The target was an FHA domain-containing protein from Thermoleophilia bacterium.

Target sequence: MHCTNCGHQNTEDANYCAKCGSYLVAESHTGTIAMPLPGVGRDPESHVPVEPSGGQGAALVIRSGGGRAGERFRINDKTTIGRSPSSDVFLDDITVSREHAVVYNDASSVRVEDRASLNGTFVNHERVEKCTLVHGDEIQIGKYKLTYLED

Starting minibinder sequence: SMYWVILYQGDDGKNYPLLYYDPENPNNEVLRVFAEESVAERYAEAYREDLGDEYPVSLSKMSKAEILEAVRGEPDRLPDGKVFKIELVR

Co-folded model of the target and the binder:
Amino acid sequence: MHCTNCGHQNTEDANYCAKCGSYLVAESHTGTIAMPLPGVGRDPESHVPVEPSGGQGAALVIRSGGGRAGERFRINDKTTIGRSPSSDVFLDDITVSREHAVVYNDASSVRVEDRASLNGTFVNHERVEKCTLVHGDEIQIGKYKLTYLED
Amino acid sequence: SMYWVILYQGDDGKNYPLLYYDPENPNNEVLRVFAEESVAERYAEAYREDLGDEYPVSLSKMSKAEILEAVRGEPDRLPDGKVFKIELVR
């Protein structure tokens, strides 16, 4: 399929354009509602605002869940994760608490803290209340699986 | 034996068991069931506070057979051989 943003030819099973990162629209019987929600535009910079802060380069990347694989989120001093639309990392899943978890970056370490979520926060398949993150750690929150990346 | 089950009301007005994903196998769904109504009600109230009016939450007392039928009644939620797991909360 061709990317509607940049014209790059992508495989039929691709969710995001390999060249520009725009979300690819898949054919379905409800194809018009398969379009991304407002605020998830189709230019490279609207997908995942991955930008190192102060040279730290910490990010979360959705690996699976909600058809959102490849979305990237920069980790700031305090990055909220939850089902609330006001969350920095918004996860649209009924099993994700509105204020589910928070990631703190204090320049020497990055840690995730569960905010008394109903279903828990899991790092590398282990339920955690607080956990220091290292590059490549897998975080599971509801149906979403994320990877913590440092660069 | 009878167990308490938390249900949510979908957009179609029907009640569905509240399932979540197994952190060790994200293709498997898990249903929490409760031996005691008071425990189930605490969980249900927490869900009501979190979900608000968007997804009304209720309790139902069900046998194991009724639970299995309720989950089977949602076959489109378990495509591709997903495994259903029941977790008892005491």

All structures and outcomes described here were computed, and none came from a binding measurement.

## Mutant 1

The takeaway for Leu18Val/Glu24Gln/Pro26Arg/Asp50Ser was that predicted binding deteriorated. The mutant could not be placed reliably on the target, and the starting design remained the incumbent. In that design, loop residues Leu18 and Pro26 lay against target Ile94 and Lys145, while Glu24 grazed target His125. Asp50, in the binder's first helix, formed a salt bridge with target Arg83, hydrogen-bonded to Arg83 and the Arg98 backbone, and rested against Ser97 and Arg98. Uncharged serine cannot form that salt bridge, a plausible but unisolated cost.

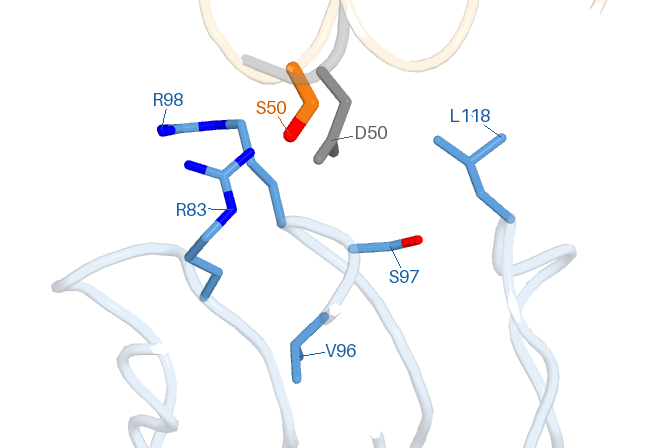
Asp50Ser is overlaid on the earlier pose near target Arg83, Ser97 and Arg98, with the old side chain gray, the new one orange and target residues blue. Here and below, any dashes link polar atoms that lie close in one sampled model; the text goes by what most predictions agree on, which may be fewer bonds.

## Mutant 2

With Leu7Glu/Asp22Asn/Pro26Gly/Asp76Ser, the binder was predicted to grip the target far better, and all four replacements entered the new incumbent. Loop residue 22, which had no stable contact as aspartate, settled against target Phe122 as asparagine. Gly26 gave up proline's contact with target Lys145, and positions 7 and 76 remained outside the interface.

The pose shifted. Binder Pro23 exchanged its backbone hydrogen bond to target His125 for side-chain packing against His125 and Gln140, Glu24 reached target Phe122, and Ala46 drew back from target Leu118. A neutral amide may suit the aromatic ring better than a carboxylate, and glycine may have let the loop relax, but neither effect was isolated.

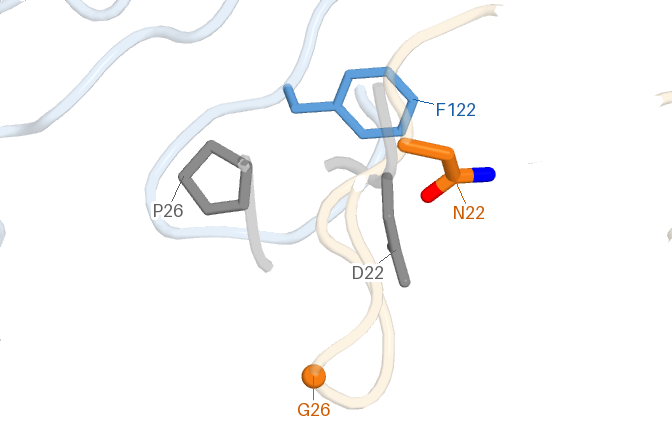
Pro26Gly and Asp22Asn are shown with target Phe122, with the old binder overlaid on the new pose.

## Mutant 3

For the Tyr20Pro/Pro23Ala mutant, binding was expected to be much weaker than the incumbent's. In the binder loop, Tyr20 had covered target Thr95 and Asn119, which proline only brushed. Ala23 retained target Phe122 and Gln140 but lost His125. As the pose shifted, binder Leu18 met target Ile94, but the hydrogen bonds from binder Glu24 and Arg32 to the backbones of target Arg127 and Leu118 disappeared. The two smaller side chains probably left the loop fitting less closely.

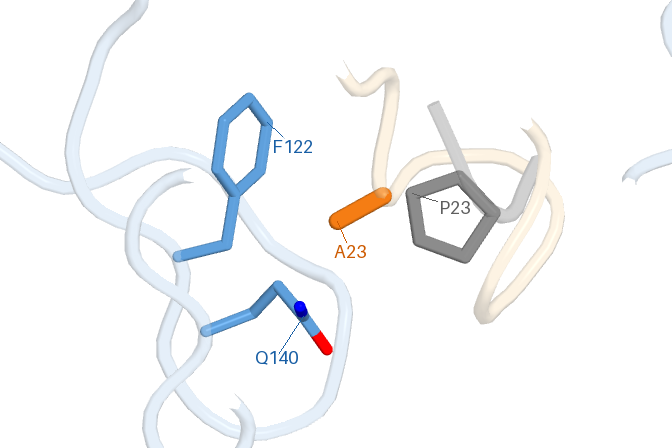
Pro23Ala is shown with target Phe122 and Gln140, with the old binder overlaid on the new pose.

## Mutant 4

Here Tyr20Asn/Glu24Asp sharply lowered predicted binding. Asn20 still met target Asn119 but no longer reached Thr95. Glu24 had lain against target Phe122 and hydrogen-bonded to the Arg127 backbone; in the shifted pose, Asp24 did neither and only skimmed His125. Because aspartate kept the charge, the lost contacts suggested that reach mattered at both loop positions.

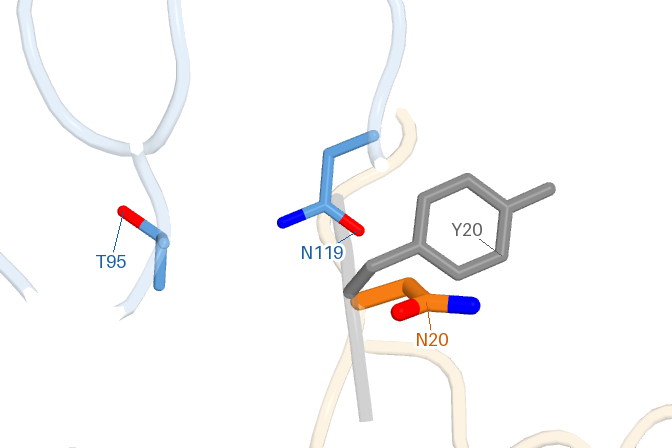
Tyr20Asn is shown with target Thr95 and Asn119.

## Mutant 5

The takeaway for Met2Pro/Asn22Ser/Arg32Thr/Asp50Glu was that modelled binding deteriorated substantially. Ser22 lost target Phe122. Arg32, on the binder's third strand, had hydrogen-bonded to target Asn119 and the Leu118 backbone, whereas the shorter threonine made no lasting contact. Relief of arginine's like-charge approach to target Arg127 evidently did not offset the combined losses.

Glu50 still hydrogen-bonded to target Arg83 and Arg98, but lost the salt bridge and the packing against Arg98 and Leu118. Binder Glu24 also released the target Arg127 backbone. Position 2 had no stable contact in either form.

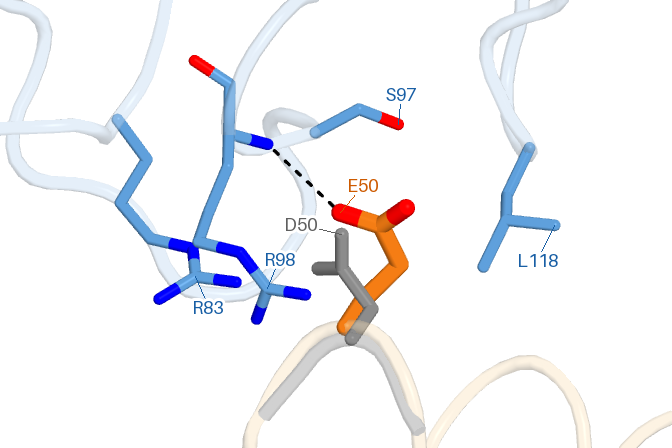
Asp50Glu is shown with target Arg83, Ser97, Arg98 and Leu118, with the old binder overlaid on the new pose.

## Mutant 6

With Met2Pro/Leu19Pro/Asn22Glu/Pro23Asp, the binder was predicted to hold the target far less well. No dependable pose emerged. In the incumbent, Met2 was outside the interface and Leu19 only grazed target Thr95, but Asn22 and Pro23 both met target Phe122, with Pro23 also against His125 and Gln140. Adjacent carboxylates would be costly to desolvate on this partly aromatic surface, and Pro19 may have distorted the loop.

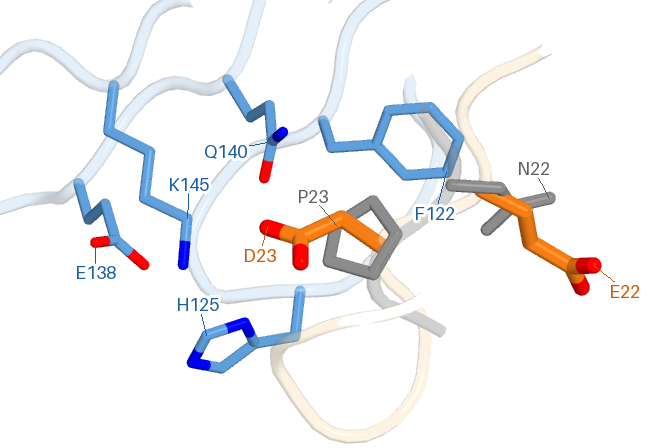
Pro23Asp and Asn22Glu are shown near target Phe122, His125, Glu138 and Gln140.

## Mutant 7

For the Tyr21Arg/Leu51Tyr mutant, expected binding fell far below the incumbent's, and its placement was uncertain. Loop residue Tyr21 had rested on target Gly142 and Lys143, while Leu51 in the first helix made a hydrophobic contact with target Ile94. Arginine would replace a flat ring with a positive charge beside a lysine, and tyrosine might crowd the space that leucine filled.

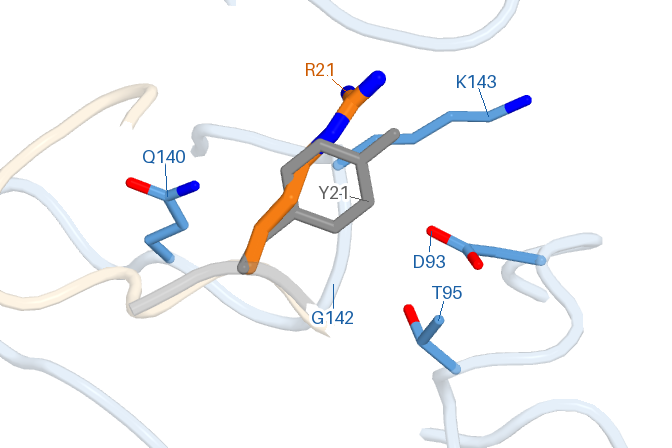
Tyr21Arg is overlaid on the earlier pose near target Gly142 and Lys143.

## Mutant 8

Here Asn22Val/Pro23Val/Glu24Thr/Asp50His greatly reduced predicted binding and left the complex poorly defined. The three loop residues that had met target Phe122 all became beta-branched, which may have changed the loop's shape, and threonine probably lacked the reach to bond to the target Arg127 backbone. Histidine at 50 also removed the negative charge paired with target Arg83.

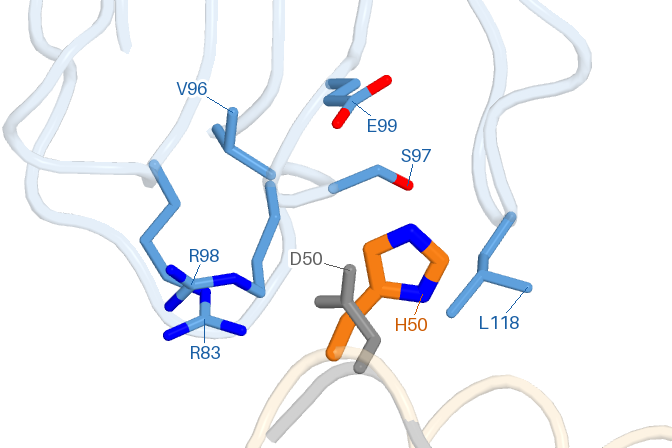
Asp50His is overlaid on the earlier pose near target Arg83, Ser97, Arg98 and Leu118.

## Mutant 9

The takeaway for Tyr8Glu/Tyr20Trp/Asn22Glu/Asp50Leu was a steep decline in predicted binding. No trustworthy pose was obtained. Tyr8, on the binder's first strand, had contacted target Ile94, a poor partner for charged glutamate. Tryptophan may have been too bulky for Tyr20's place against target Thr95 and Asn119, and Glu22 added charge where asparagine had met target Phe122. Leu50 could not reproduce aspartate's salt bridge or side-chain hydrogen bonding.

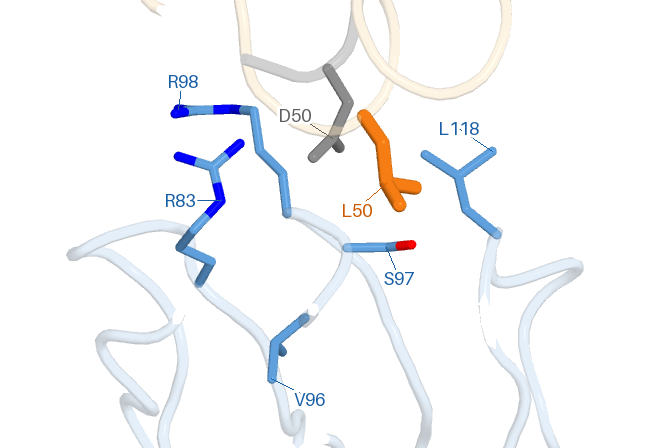
Asp50Leu is overlaid on the earlier pose near target Arg83, Ser97, Arg98 and Leu118.

## Mutant 10

With Tyr21Glu/Pro23Asp, the modelled grip on the target was much worse, and the binder's position was unresolved. Glutamate might in principle have paired with target Lys143, but it removed the ring that had covered Gly142 and Lys143. Aspartate replaced the rigid, nonpolar proline that had fitted against target Phe122, His125 and Gln140. Together, the replacements suggested that this stretch relied on close packing that added charge could not replace.

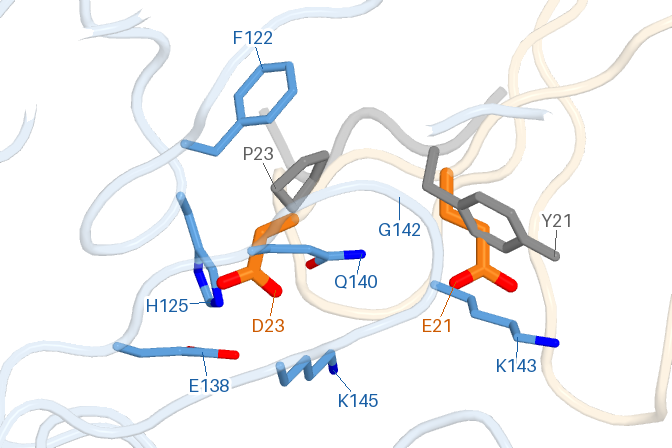
Pro23Asp and Tyr21Glu are overlaid on the earlier pose near target Phe122, His125, Gln140, Gly142 and Lys143.

## Mutant 11

For the Glu7Pro/Asn22Glu/Asp50Glu/Pro56Thr mutant, binding was expected to be far weaker than the incumbent's. Its pose was too uncertain to assign contacts. The replacements again altered the residues that had faced target Phe122 and Arg83. Glu7 and Pro56 had no stable target contacts, although proline at 7 could have disrupted the strand carrying binder Tyr8.

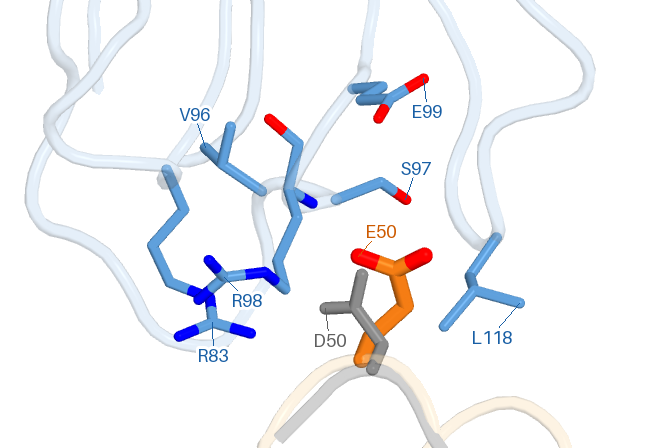
Asp50Glu is overlaid on the earlier pose near target Arg83, Ser97, Arg98 and Leu118.

## Mutant 12

Here Tyr47Ile/Asp50Glu lowered predicted binding. Tyr47, in the first helix, had lain against target Leu118 and hydrogen-bonded to Asn119; isoleucine lost the bond and made only marginal contact with Leu118. Glu50 kept target Ser97 and its backbone-mediated hydrogen bonds with Arg83 and Arg98 but, as in mutant 5, formed no salt bridge. Its extra methylene probably misplaced the carboxylate. The pose shifted and brought binder Leu18 against target Ile94, without making up the deficit.

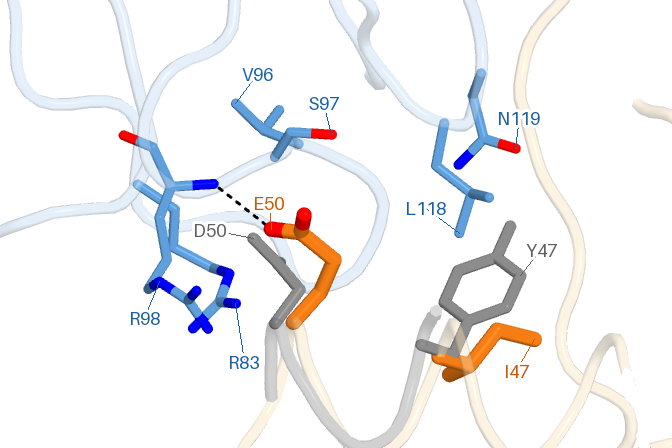
Asp50Glu and Tyr47Ile are shown with target Arg83, Ser97, Arg98, Leu118 and Asn119.

## Mutant 13

The takeaway for Pro23Ala/Leu51Ile was that computed binding worsened considerably. Ala23 again lost target His125 while keeping Phe122 and Gln140, and Ile51 preserved the contact with target Ile94. In the shifted pose, binder Glu24 gained packing against target Arg127, while Asp50 lost Leu118. These modest changes did not fully explain so large a decline; loss of proline's rigidity or beta-branching in the helix may have contributed.

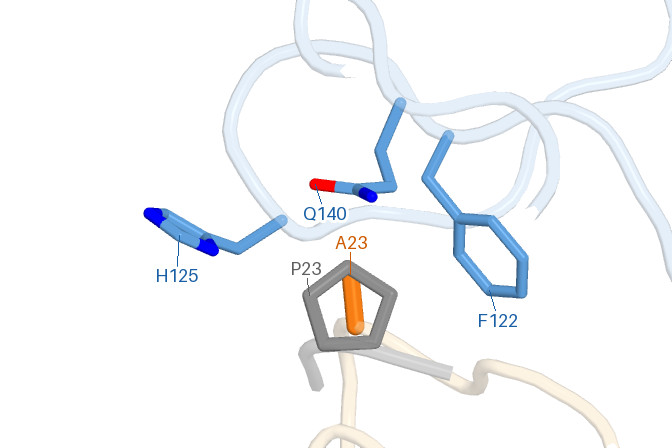
Pro23Ala is shown with target Phe122, His125 and Gln140.

## Mutant 14

With Arg48Lys/Lys82Glu, the binder was predicted to grip the target better, and both replacements were carried forward in the new incumbent. Neither position 48, in the first helix, nor loop position 82 had a stable target contact before or after, so the contacts did not explain the gain. Lys82Glu made the binder more negative, which might suit a site containing several basic residues, but this was untested.

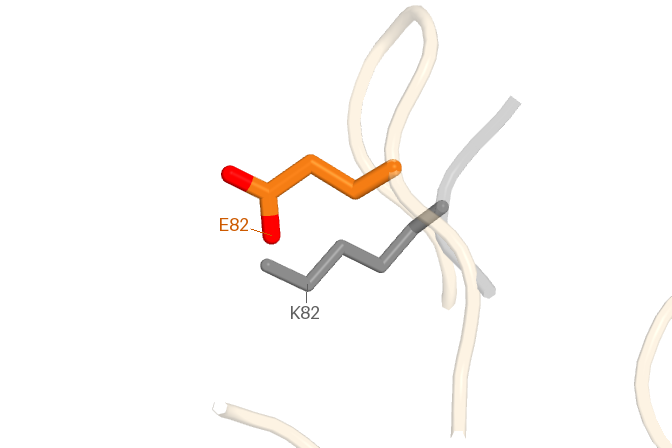
Lys82Glu is shown, with no target residue close enough to be drawn.

## Mutant 15

For the Asn22Glu/Arg32Asn/Tyr43Phe/Ala46Lys mutant, expected binding was much weaker than the incumbent's. Glu22 lost target Phe122, and Asn32, like threonine earlier, appeared too short to bond to target Leu118 and Asn119. In the first helix, Lys46 packed against target Leu118, which alanine had only brushed, while position 43 stayed outside the interface. The pose shifted, separating binder Tyr20 from target Asn119, Pro23 from His125, and Asp50's side chain from its packing against Arg98.

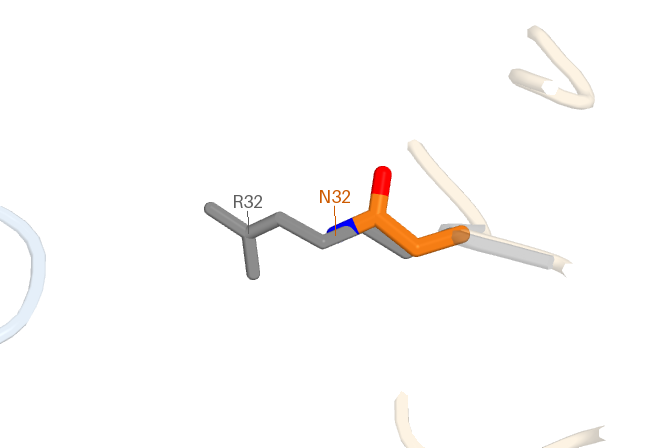
Arg32Asn is shown with the old binder overlaid on the new pose and no target residue close enough to be drawn.

## Mutant 16

Here Tyr21Phe/Glu24Lys/Ala46Met/Leu51Glu markedly lowered predicted binding, and no reliable complex was obtained. Phe21 kept the ring that had met target Gly142 and Lys143, losing only the hydroxyl, while Met46 added bulk near target Leu118. Lys24 reversed the charge beside target Arg127, and Glu51 introduced a carboxylate where leucine had met target Ile94. The charge changes seemed the likelier liabilities, though neither was tested alone.

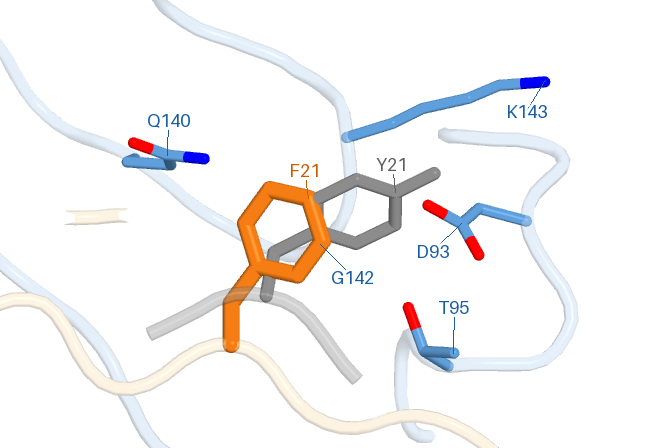
Tyr21Phe is overlaid on the earlier pose near target Gly142 and Lys143.

## Final design and target preferences

The best design overall was mutant 14, which carried Leu7Glu/Asp22Asn/Pro26Gly/Arg48Lys/Asp76Ser/Lys82Glu. It had a confidently modelled interface and was predicted to bind far better than the starting design.

Final sequence: SMYWVIEYQGDDGKNYPLLYYNPENGNNEVLRVFAEESVAERYAEAYKEDLGDEYPVSLSKMSKAEILEAVRGEPSRLPDGEVFKIELVR

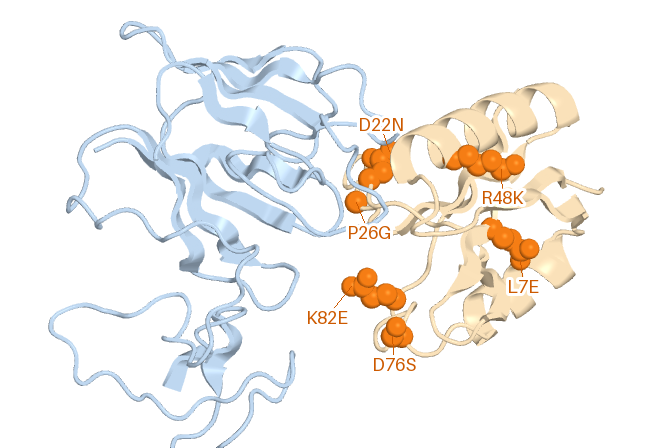
The final complex is shown with the target pale blue, the binder pale orange and side chains that differ from the start as orange spheres.

Although no replacement was tested alone, the predictions favored a closely fitted binder loop at positions 20 to 24. This placed tyrosines against target Thr95/Asn119 and Gly142/Lys143, a neutral asparagine against Phe122, proline against Phe122/His125/Gln140, and a glutamate long enough to reach the Arg127 backbone.

Elsewhere, they favored the long hydrogen-bond donors Arg32 and Tyr47 at target Leu118 and Asn119, and a short acidic side chain, Asp50, at target Arg83, Ser97 and Arg98. Binder Glu54 also formed a salt bridge with Arg83, and the hydrophobic surfaces of Tyr8, Leu51 and Tyr55 covered target Ile94.

The predictions argued against charged residues at binder positions 21 to 23 or facing target Ile94, and against shorter side chains at 20, 24, 32 and 47. They also disfavored every mutant that replaced Pro23 or Asp50, even with alanine or glutamate, respectively.